Researcher: Which surface of the target does this minibinder cover? The target is BUD32, a subunit of the EKC/KEOPS complex, from a sordariomycete fungus.

Target sequence: MKNIGSTSIIELVRRGVVLKQPITFQAKGLAEKVDRCFSVEPLILQRLGQHPRIVRYLGLEGRALLLGQASHGNLQSYLDNTPETDLRQRIIWCQQLAEAISYIHSRGVVHSDLRPRNILVHETTPGSRDLLLCDFGGSTCDELGLDGGCLRWPLLPPYIWS

Starting binder: MEEEKNEFGLSVEEDEDGDRFLVVPVKYGKNVSVVALPIGDDDDEDDDELEEEVSNAEKKFNKLLQ

In silico complex, binder last:
Amino acid sequence: MKNIGSTSIIELVRRGVVLKQPITFQAKGLAEKVDRCFSVEPLILQRLGQHPRIVRYLGLEGRALLLGQASHGNLQSYLDNTPETDLRQRIIWCQQLAEAISYIHSRGVVHSDLRPRNILVHETTPGSRDLLLCDFGGSTCDELGLDGGCLRWPLLPPYIWS
Amino acid sequence: MEEEKNEFGLSVEEDEDGDRFLVVPVKYGKNVSVVALPIGDDDDEDDDELEEEVSNAEKKFNKLLQ
């Protein structure tokens, strides 16, 4: 089954590998947004390289991205379906996110859209639930002149930002 | 003049609907990123224990990730 995001469609193409494809919009503004995101994301992922807390970048197929599959989908859906996840696990996840964010900052990258929908849950070892950052289409890297034009939707209350 | 280093926080915040979140600000130089994870509704009268546990975790974050 296909997963449809705001700019992309995610399809499983073989075991452990998904294809992230751009959505074709007729509206010029949306099409330009998609083109910008898909031009930026592979360059950001190449800048980041392989890291345990970052979605695995496997290459390009045309304009589409080949990515490693996360076994349990995005964190928002995971939590919606597993509300009994205890506090200790959630604190461990906060540490993993701090590690991931620290790493991308050390590479000069700012994700700019960090929320549970852009975080993946993966069974790295049997029984584990570990976090990966994904969806770098809106990210920035000033050293490389990259800016995905992050549209920080007000999905979080403004006071969390202060 | 401050040195550039990772600065980490961990706190419990509550939105206007009463839902609580673990909020993780990460600062490196001028760049700040923030992510929030929801906490389940299974809170109780032990808020002081929650805050202490979170504060202890924050201190560990800063030691381990420097």

Modeller: It covers a helical face running from the target's L87 to S106, nearby loop residues V110 and L114, and the tail around Y159 and I160. The binder meets these with three strands and a helix. All structures and binding outcomes here are computed predictions, and none has been measured.

Researcher: What does F21W do to the starting binder?

Modeller: Predicted binding is essentially unchanged. The binder's F21, on the second strand, has no stable contact with the target. The larger tryptophan reaches the target's I160, but that brings no evident benefit, so the mutation is not kept.

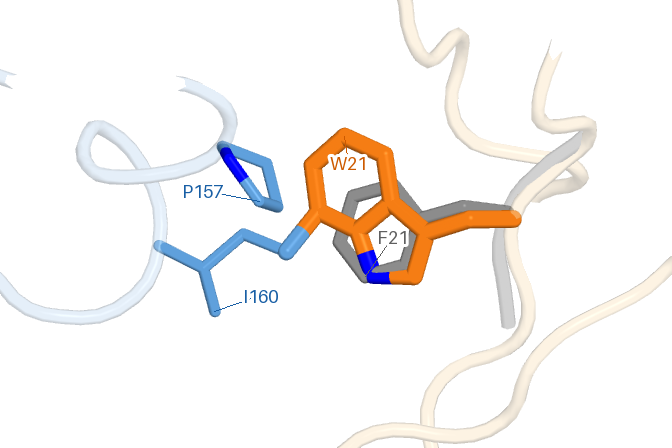
F21W near the target's P157 and I160, with the old side chain gray, the new one orange and target residues blue. In every panel, a dashed line is a polar contact in that particular model; the description keeps to bonds found in a majority of the models.

Researcher: And D15Q+E53L+L65I?

Modeller: Predicted binding stays about level. On the first strand, Q15 gives up a faint touch on the target's P157. L53, in the binder's helix, rests against the target's I91 as glutamate did. Near the binder's end, I65 keeps the target's E99 but loses A98. The starting design remains the reference.

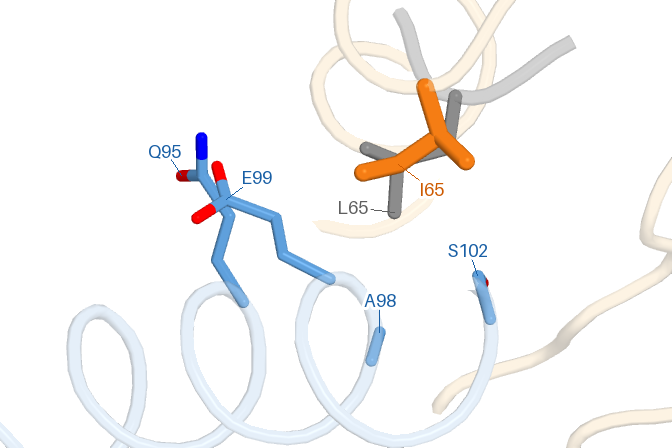
L65I beside the target's Q95, A98, E99 and S102.

Researcher: How does F8Y+L37Q+I39V fare?

Modeller: It is predicted to diminish binding greatly, and no reliable bound structure emerges. In the starting binder, F8 lies against the target's A98 and S102, L37 against C94 and L97, and I39 grazes R90. Putting a polar amide in the greasy site of strand residue 37 is a plausible cause, though the mutations cannot be separated.

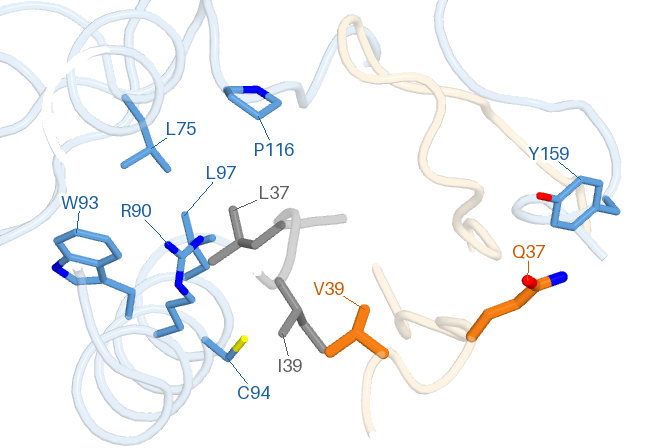
L37Q and I39V, overlaid on the earlier design's pose, near the target's L75, R90, W93, C94 and L97.

Researcher: What about L64I?

Modeller: Predicted binding hardly moves. At the end of the binder's helix, either isomer only brushes the target's Q95, so its shape probably matters little. L64 stays.

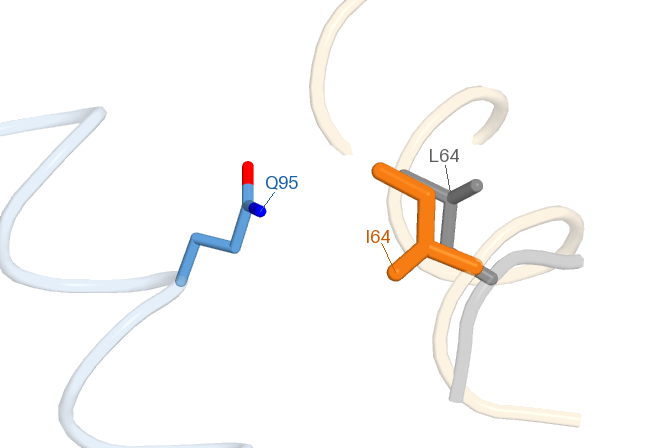
L64I next to the target's Q95.

Researcher: What happens with L22T?

Modeller: Predicted binding is sharply reduced, and the binder can no longer be placed with confidence. L22, on the second strand, nestles against the target's R90 and C94. Threonine suits strands, but it is shorter and carries a hydroxyl, so it likely leaves this patch poorly covered. Here the loss belongs to a single mutation.

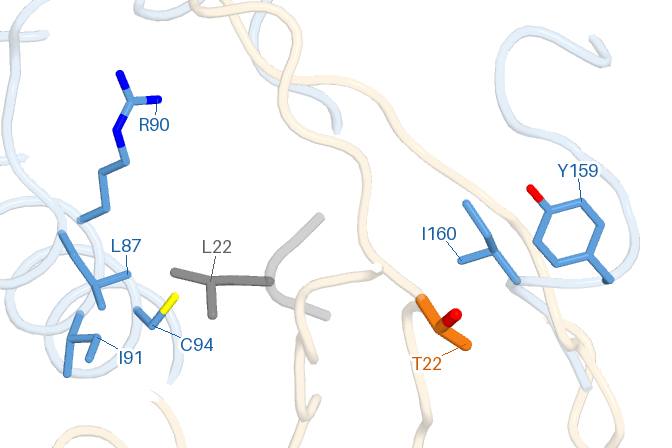
L22T, overlaid on the earlier design's pose, near the target's L87, R90, I91 and C94.

Researcher: And E14V+N31Y+V35E?

Modeller: Predicted binding falls steeply, with no trustworthy pose. Originally the binder's E14 makes a backbone hydrogen bond with the target's Y159, N31 contacts V110, and V35 sits against L97 and L114. Burying a carboxylate between those leucines would be costly, which makes V35E the leading suspect, although it is not isolated.

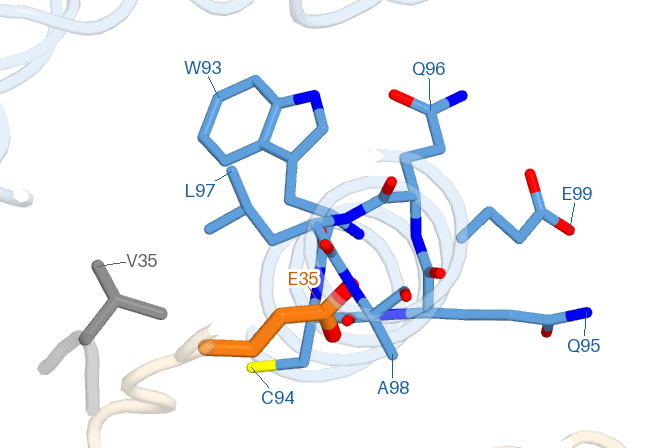
V35E, overlaid on the earlier design's pose, by the target's C94, L97 and A98.

Researcher: What does E14D+E53K+F61Q give?

Modeller: A large drop in predicted binding, and an uncertain placement. The binder's E14 bonds to the target's Y159 through backbone, which aspartate could in principle preserve. In the binder's helix, F61 covers the target's C94 and Q95, and E53 meets I91. Glutamine removes a broad nonpolar ring, while lysine brings positive charge near the target's R88. Either could contribute.

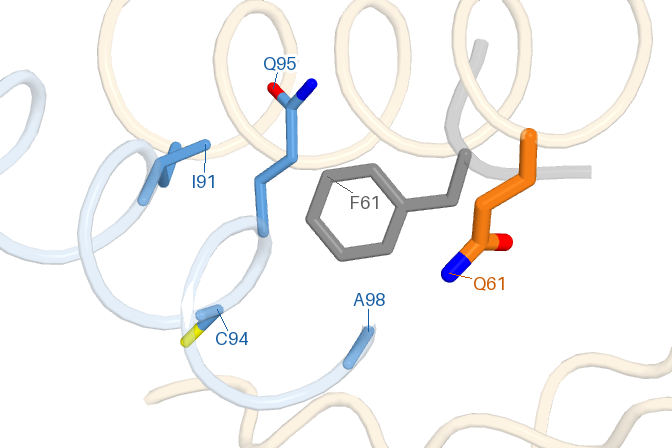
F61Q, overlaid on the earlier design's pose, facing the target's I91, C94, Q95 and A98.

Researcher: How about S33Y?

Modeller: It is predicted to diminish binding severely, leaving no dependable pose. The binder's S33, on the third strand, hydrogen bonds to the target's H105. Tyrosine also has a hydroxyl, but holds it much farther out on a bulky ring. It probably both loses the bond and crowds the site.

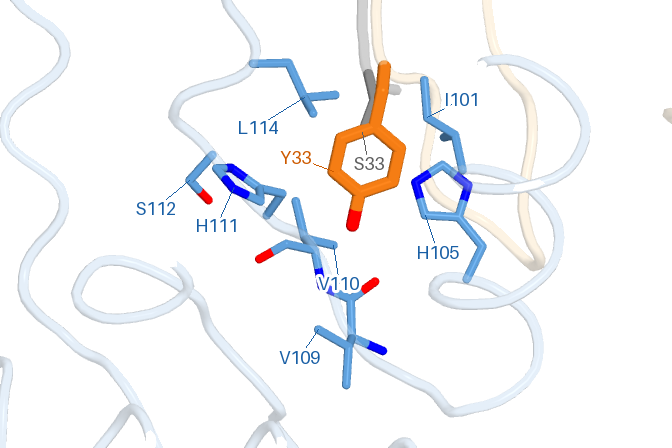
S33Y, overlaid on the earlier design's pose, among the target's I101, H105, V110 and L114.

Researcher: And D15L?

Modeller: Predicted binding is much the same. The binder's D15 only skims the target's P157, and leucine finds no lasting partner. As with the earlier glutamine, this edge position seems indifferent, and the starting design is still the best design so far.

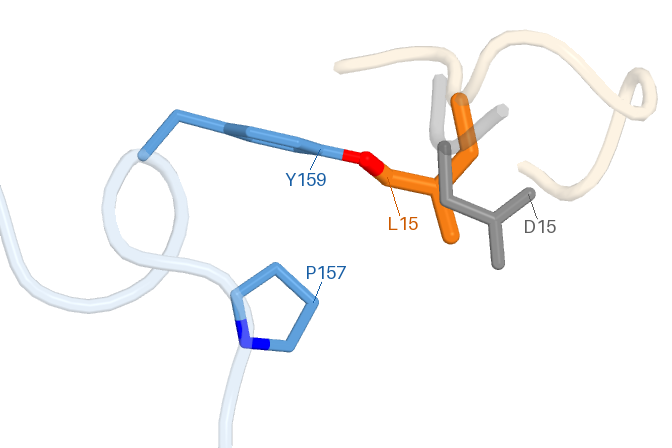
D15L near the target's P157 and Y159.

Researcher: What comes of L10Y+V34Y+F61H?

Modeller: Predicted binding is far weaker, and the complex cannot be modelled confidently. The binder's L10 and F61 both meet the target's C94, while V34 lightly touches L114, I160 and W161. Tyrosines may be too bulky at those strand positions, and histidine is more polar than phenylalanine. The responsibility cannot be divided among them.

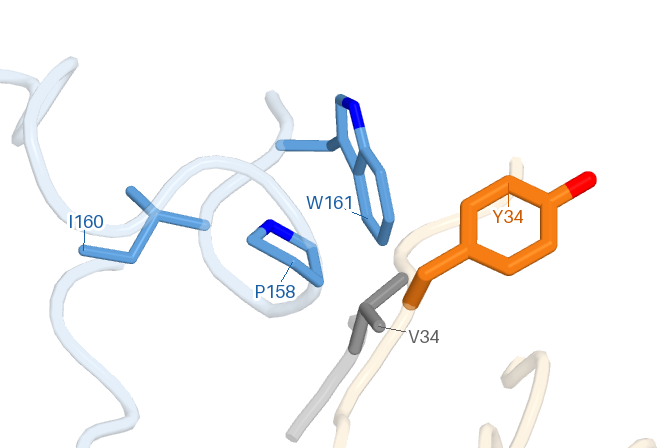
V34Y near the target's P158, I160 and W161.

Researcher: What does P25R do?

Modeller: It is predicted to boost binding, and becomes the best design so far. P25, on the binder's second strand, has no consistent target contact, whereas arginine lies against the target's Y159. Elsewhere the binder's E13 gains the target's L156, V24 gains A98, and S33 gains I101. Arginine pairs well with aromatic rings, and replacing proline restores a backbone NH, which may let the strand settle better. Both are possible explanations.

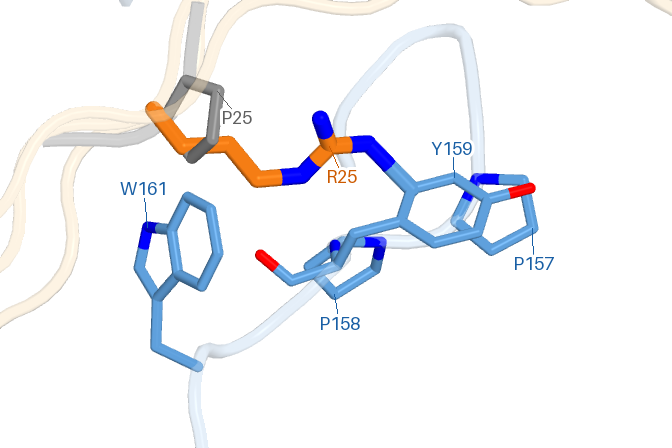
P25R beside the target's P157, P158, Y159 and W161.

Researcher: Building on that, what about V23A+R25F+N31G?

Modeller: Predicted binding is reduced. The binder's V23 was contacting the target's L156, R25 its Y159, and N31 its V110, and none of the replacements holds on. The binder's L37 gains the target's L75 and W93, apparently without compensating. Alanine and glycine offer less surface, and phenylalanine does not take over arginine's contact. The P25R design stands.

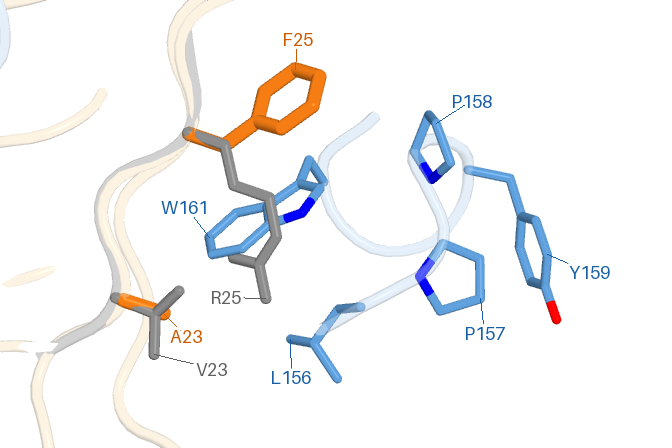
R25F and V23A near the target's L156, P157, Y159 and W161.

Researcher: And N31L+I39L+E53M?

Modeller: Predicted binding is improved, so these join P25R in the best design so far. On the third strand, L31 extends from the target's V110 to H105 and G108. In the binder's helix, M53 spreads from the target's I91 to L87 and R88. Loop residue L39 only grazes the target's L87 and R90, and the binder's E13 lets go of L156. Wider nonpolar coverage at 31 and 53 is a reasonable explanation, though neither is tested alone.

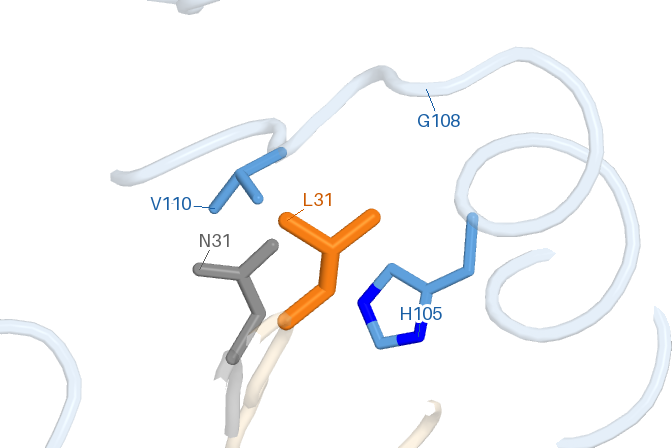
N31L with the target's H105, G108 and V110.

Researcher: What is the effect of F61M?

Modeller: Predicted binding holds steady. Methionine covers the target's C94, Q95 and A98 just as phenylalanine now does, and the binder's F8 picks up S102. A flexible nonpolar chain seems able to replace the ring, but without an advantage, so F61 stays.

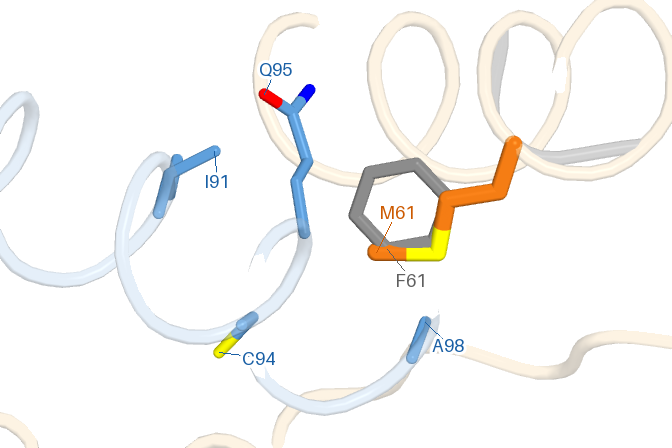
F61M against the target's I91, C94, Q95 and A98.

Researcher: And F21W+V32R+F61M?

Modeller: There is no clear change in predicted binding. The binder's W21 finds no persistent contact this time, R32 skims the target's H105 and V110 as valine did, and M61 keeps the same partners. The binder's R25 adds a hydrogen bond to the backbone of the target's I160, to no visible benefit. None of these is kept.

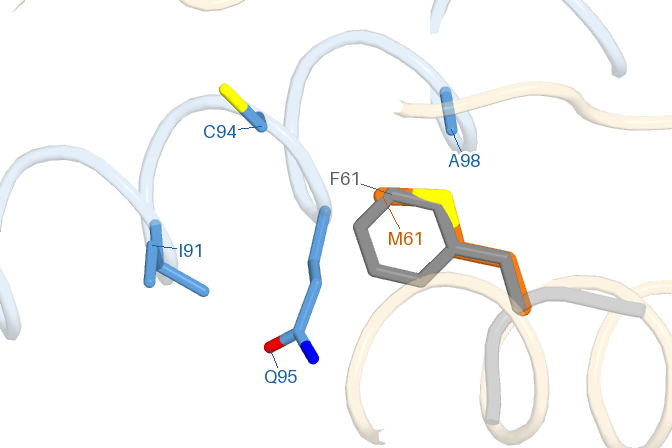
F61M, in the combined design, beside the target's I91, C94, Q95 and A98.

Researcher: What about L50N?

Modeller: Predicted binding is about the same. In the binder's helix, asparagine still meets the target's L87, and the binder's L22 now reaches it too. This site may be exposed enough to tolerate a polar group. L50 is retained.

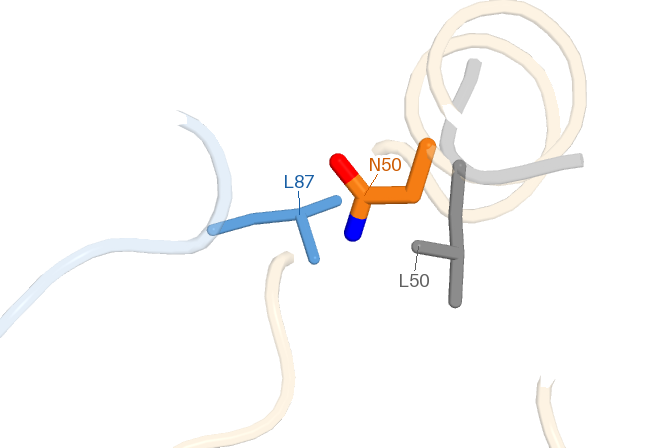
L50N next to the target's L87.

Researcher: How does G40Q do?

Modeller: It leaves predicted binding effectively unchanged. The binder's loop glycine just brushes the target's R90. Glutamine also comes near P83, E84 and T85, and the binder's R25 gains the target's W161. The loop's contacts are glancing and appear to add little, so G40 remains.

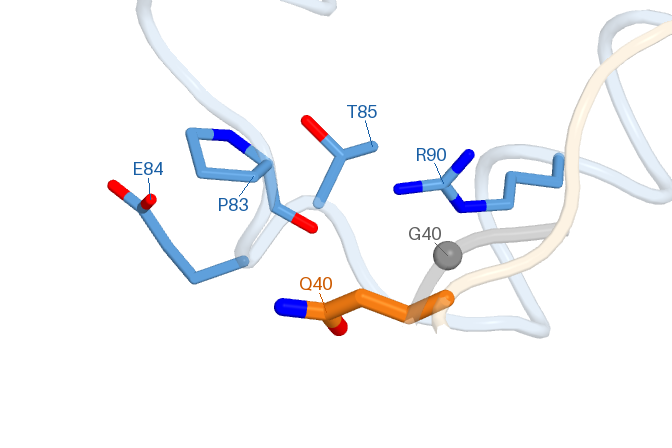
G40Q near the target's P83, E84, T85 and R90.

Researcher: What happens with L22M+F61Y+L65A?

Modeller: Predicted binding is greatly reduced. The binder's M22 keeps the target's R90 and C94 and adds I91. Y61 hydrogen bonds to the backbone of the target's I91 and Q95 and stays against C94 and Q95, but loses A98. A65 no longer reaches E99, while the binder's R25 gains W161. Thinner cover over A98 and E99, or the cost of burying a hydroxyl, may matter, but the contacts do not clearly explain so large a loss.

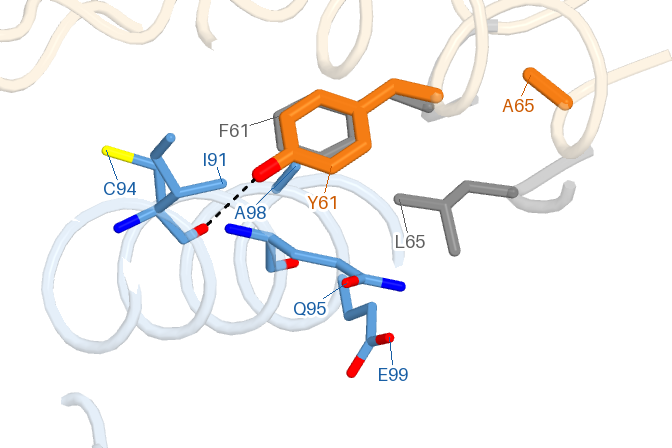
F61Y and L65A along the target's I91, C94, Q95, A98 and E99.

Researcher: And L31E+V34L+A36V?

Modeller: This is predicted to diminish binding substantially. The binder's E31 retains the target's V110 but loses H105 and G108. L34 and V36 both meet the target's I160, where their smaller predecessors lightly touched L114 and P154, and P116, respectively. The binder's V24 also loses A98, and S33 loses I101. A charge at 31 or extra bulk along the third strand may shift the sheet off the target's helix, but the causes are entangled.

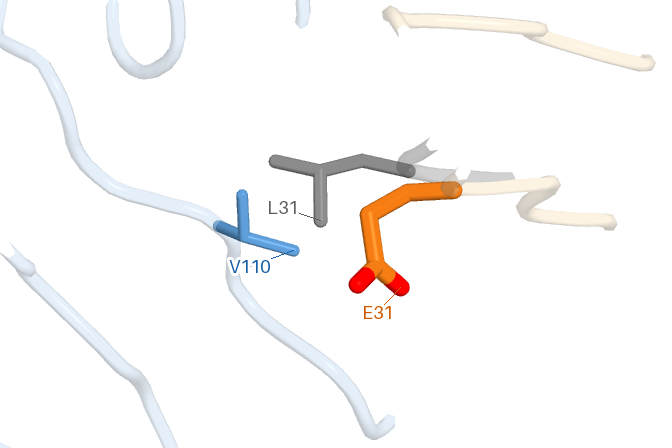
L31E by the target's V110, with the old binder overlaid on the new pose.

Researcher: Which design is best overall?

Modeller: The one carrying P25R+N31L+I39L+E53M. Its predicted binding is greatly improved over the start, and its interface is modelled with confidence.

Its sequence is: MEEEKNEFGLSVEEDEDGDRFLVVRVKYGKLVSVVALPLGDDDDEDDDELEEMVSNAEKKFNKLLQ

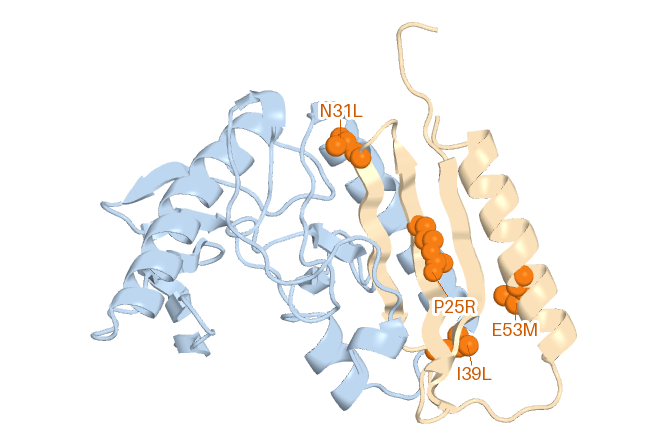
The whole final complex, with the target pale blue, the binder pale orange and side chains that differ from the start as orange spheres.

Researcher: So what does this target want from a binder?

Modeller: The predictions favor nonpolar cover along its helical face. The binder's L10, L22, V24 and F61 gather around the target's C94, V35 and L37 meet L97 and its neighbours, and F8, V26 and Y28 continue toward A98, I101 and H105. Position 22 favors leucine over threonine, and 33 favors a small serine that hydrogen bonds to the target's H105 over a bulky tyrosine. Position 61 accepts phenylalanine or methionine.

At the ends of that face, the predictions favor binder L31 against the target's H105, G108 and V110, and M53 against L87, R88 and I91, though these arrive together with L39. Arginine is favored over proline at binder position 25, even though its contacts with the target's tail vary and are not a firm part of the final interface. Binder positions 15, 21, 32, 40, 50 and 64 tolerate the substitutions tried.

Polar or charged side chains at binder positions 35, 37 and 61, glutamate at 31, and extra bulk at 10, 34 and 36 look best avoided, with the caution that each appears only in combination with other mutations. An added contact or hydrogen bond does not by itself mean better predicted binding.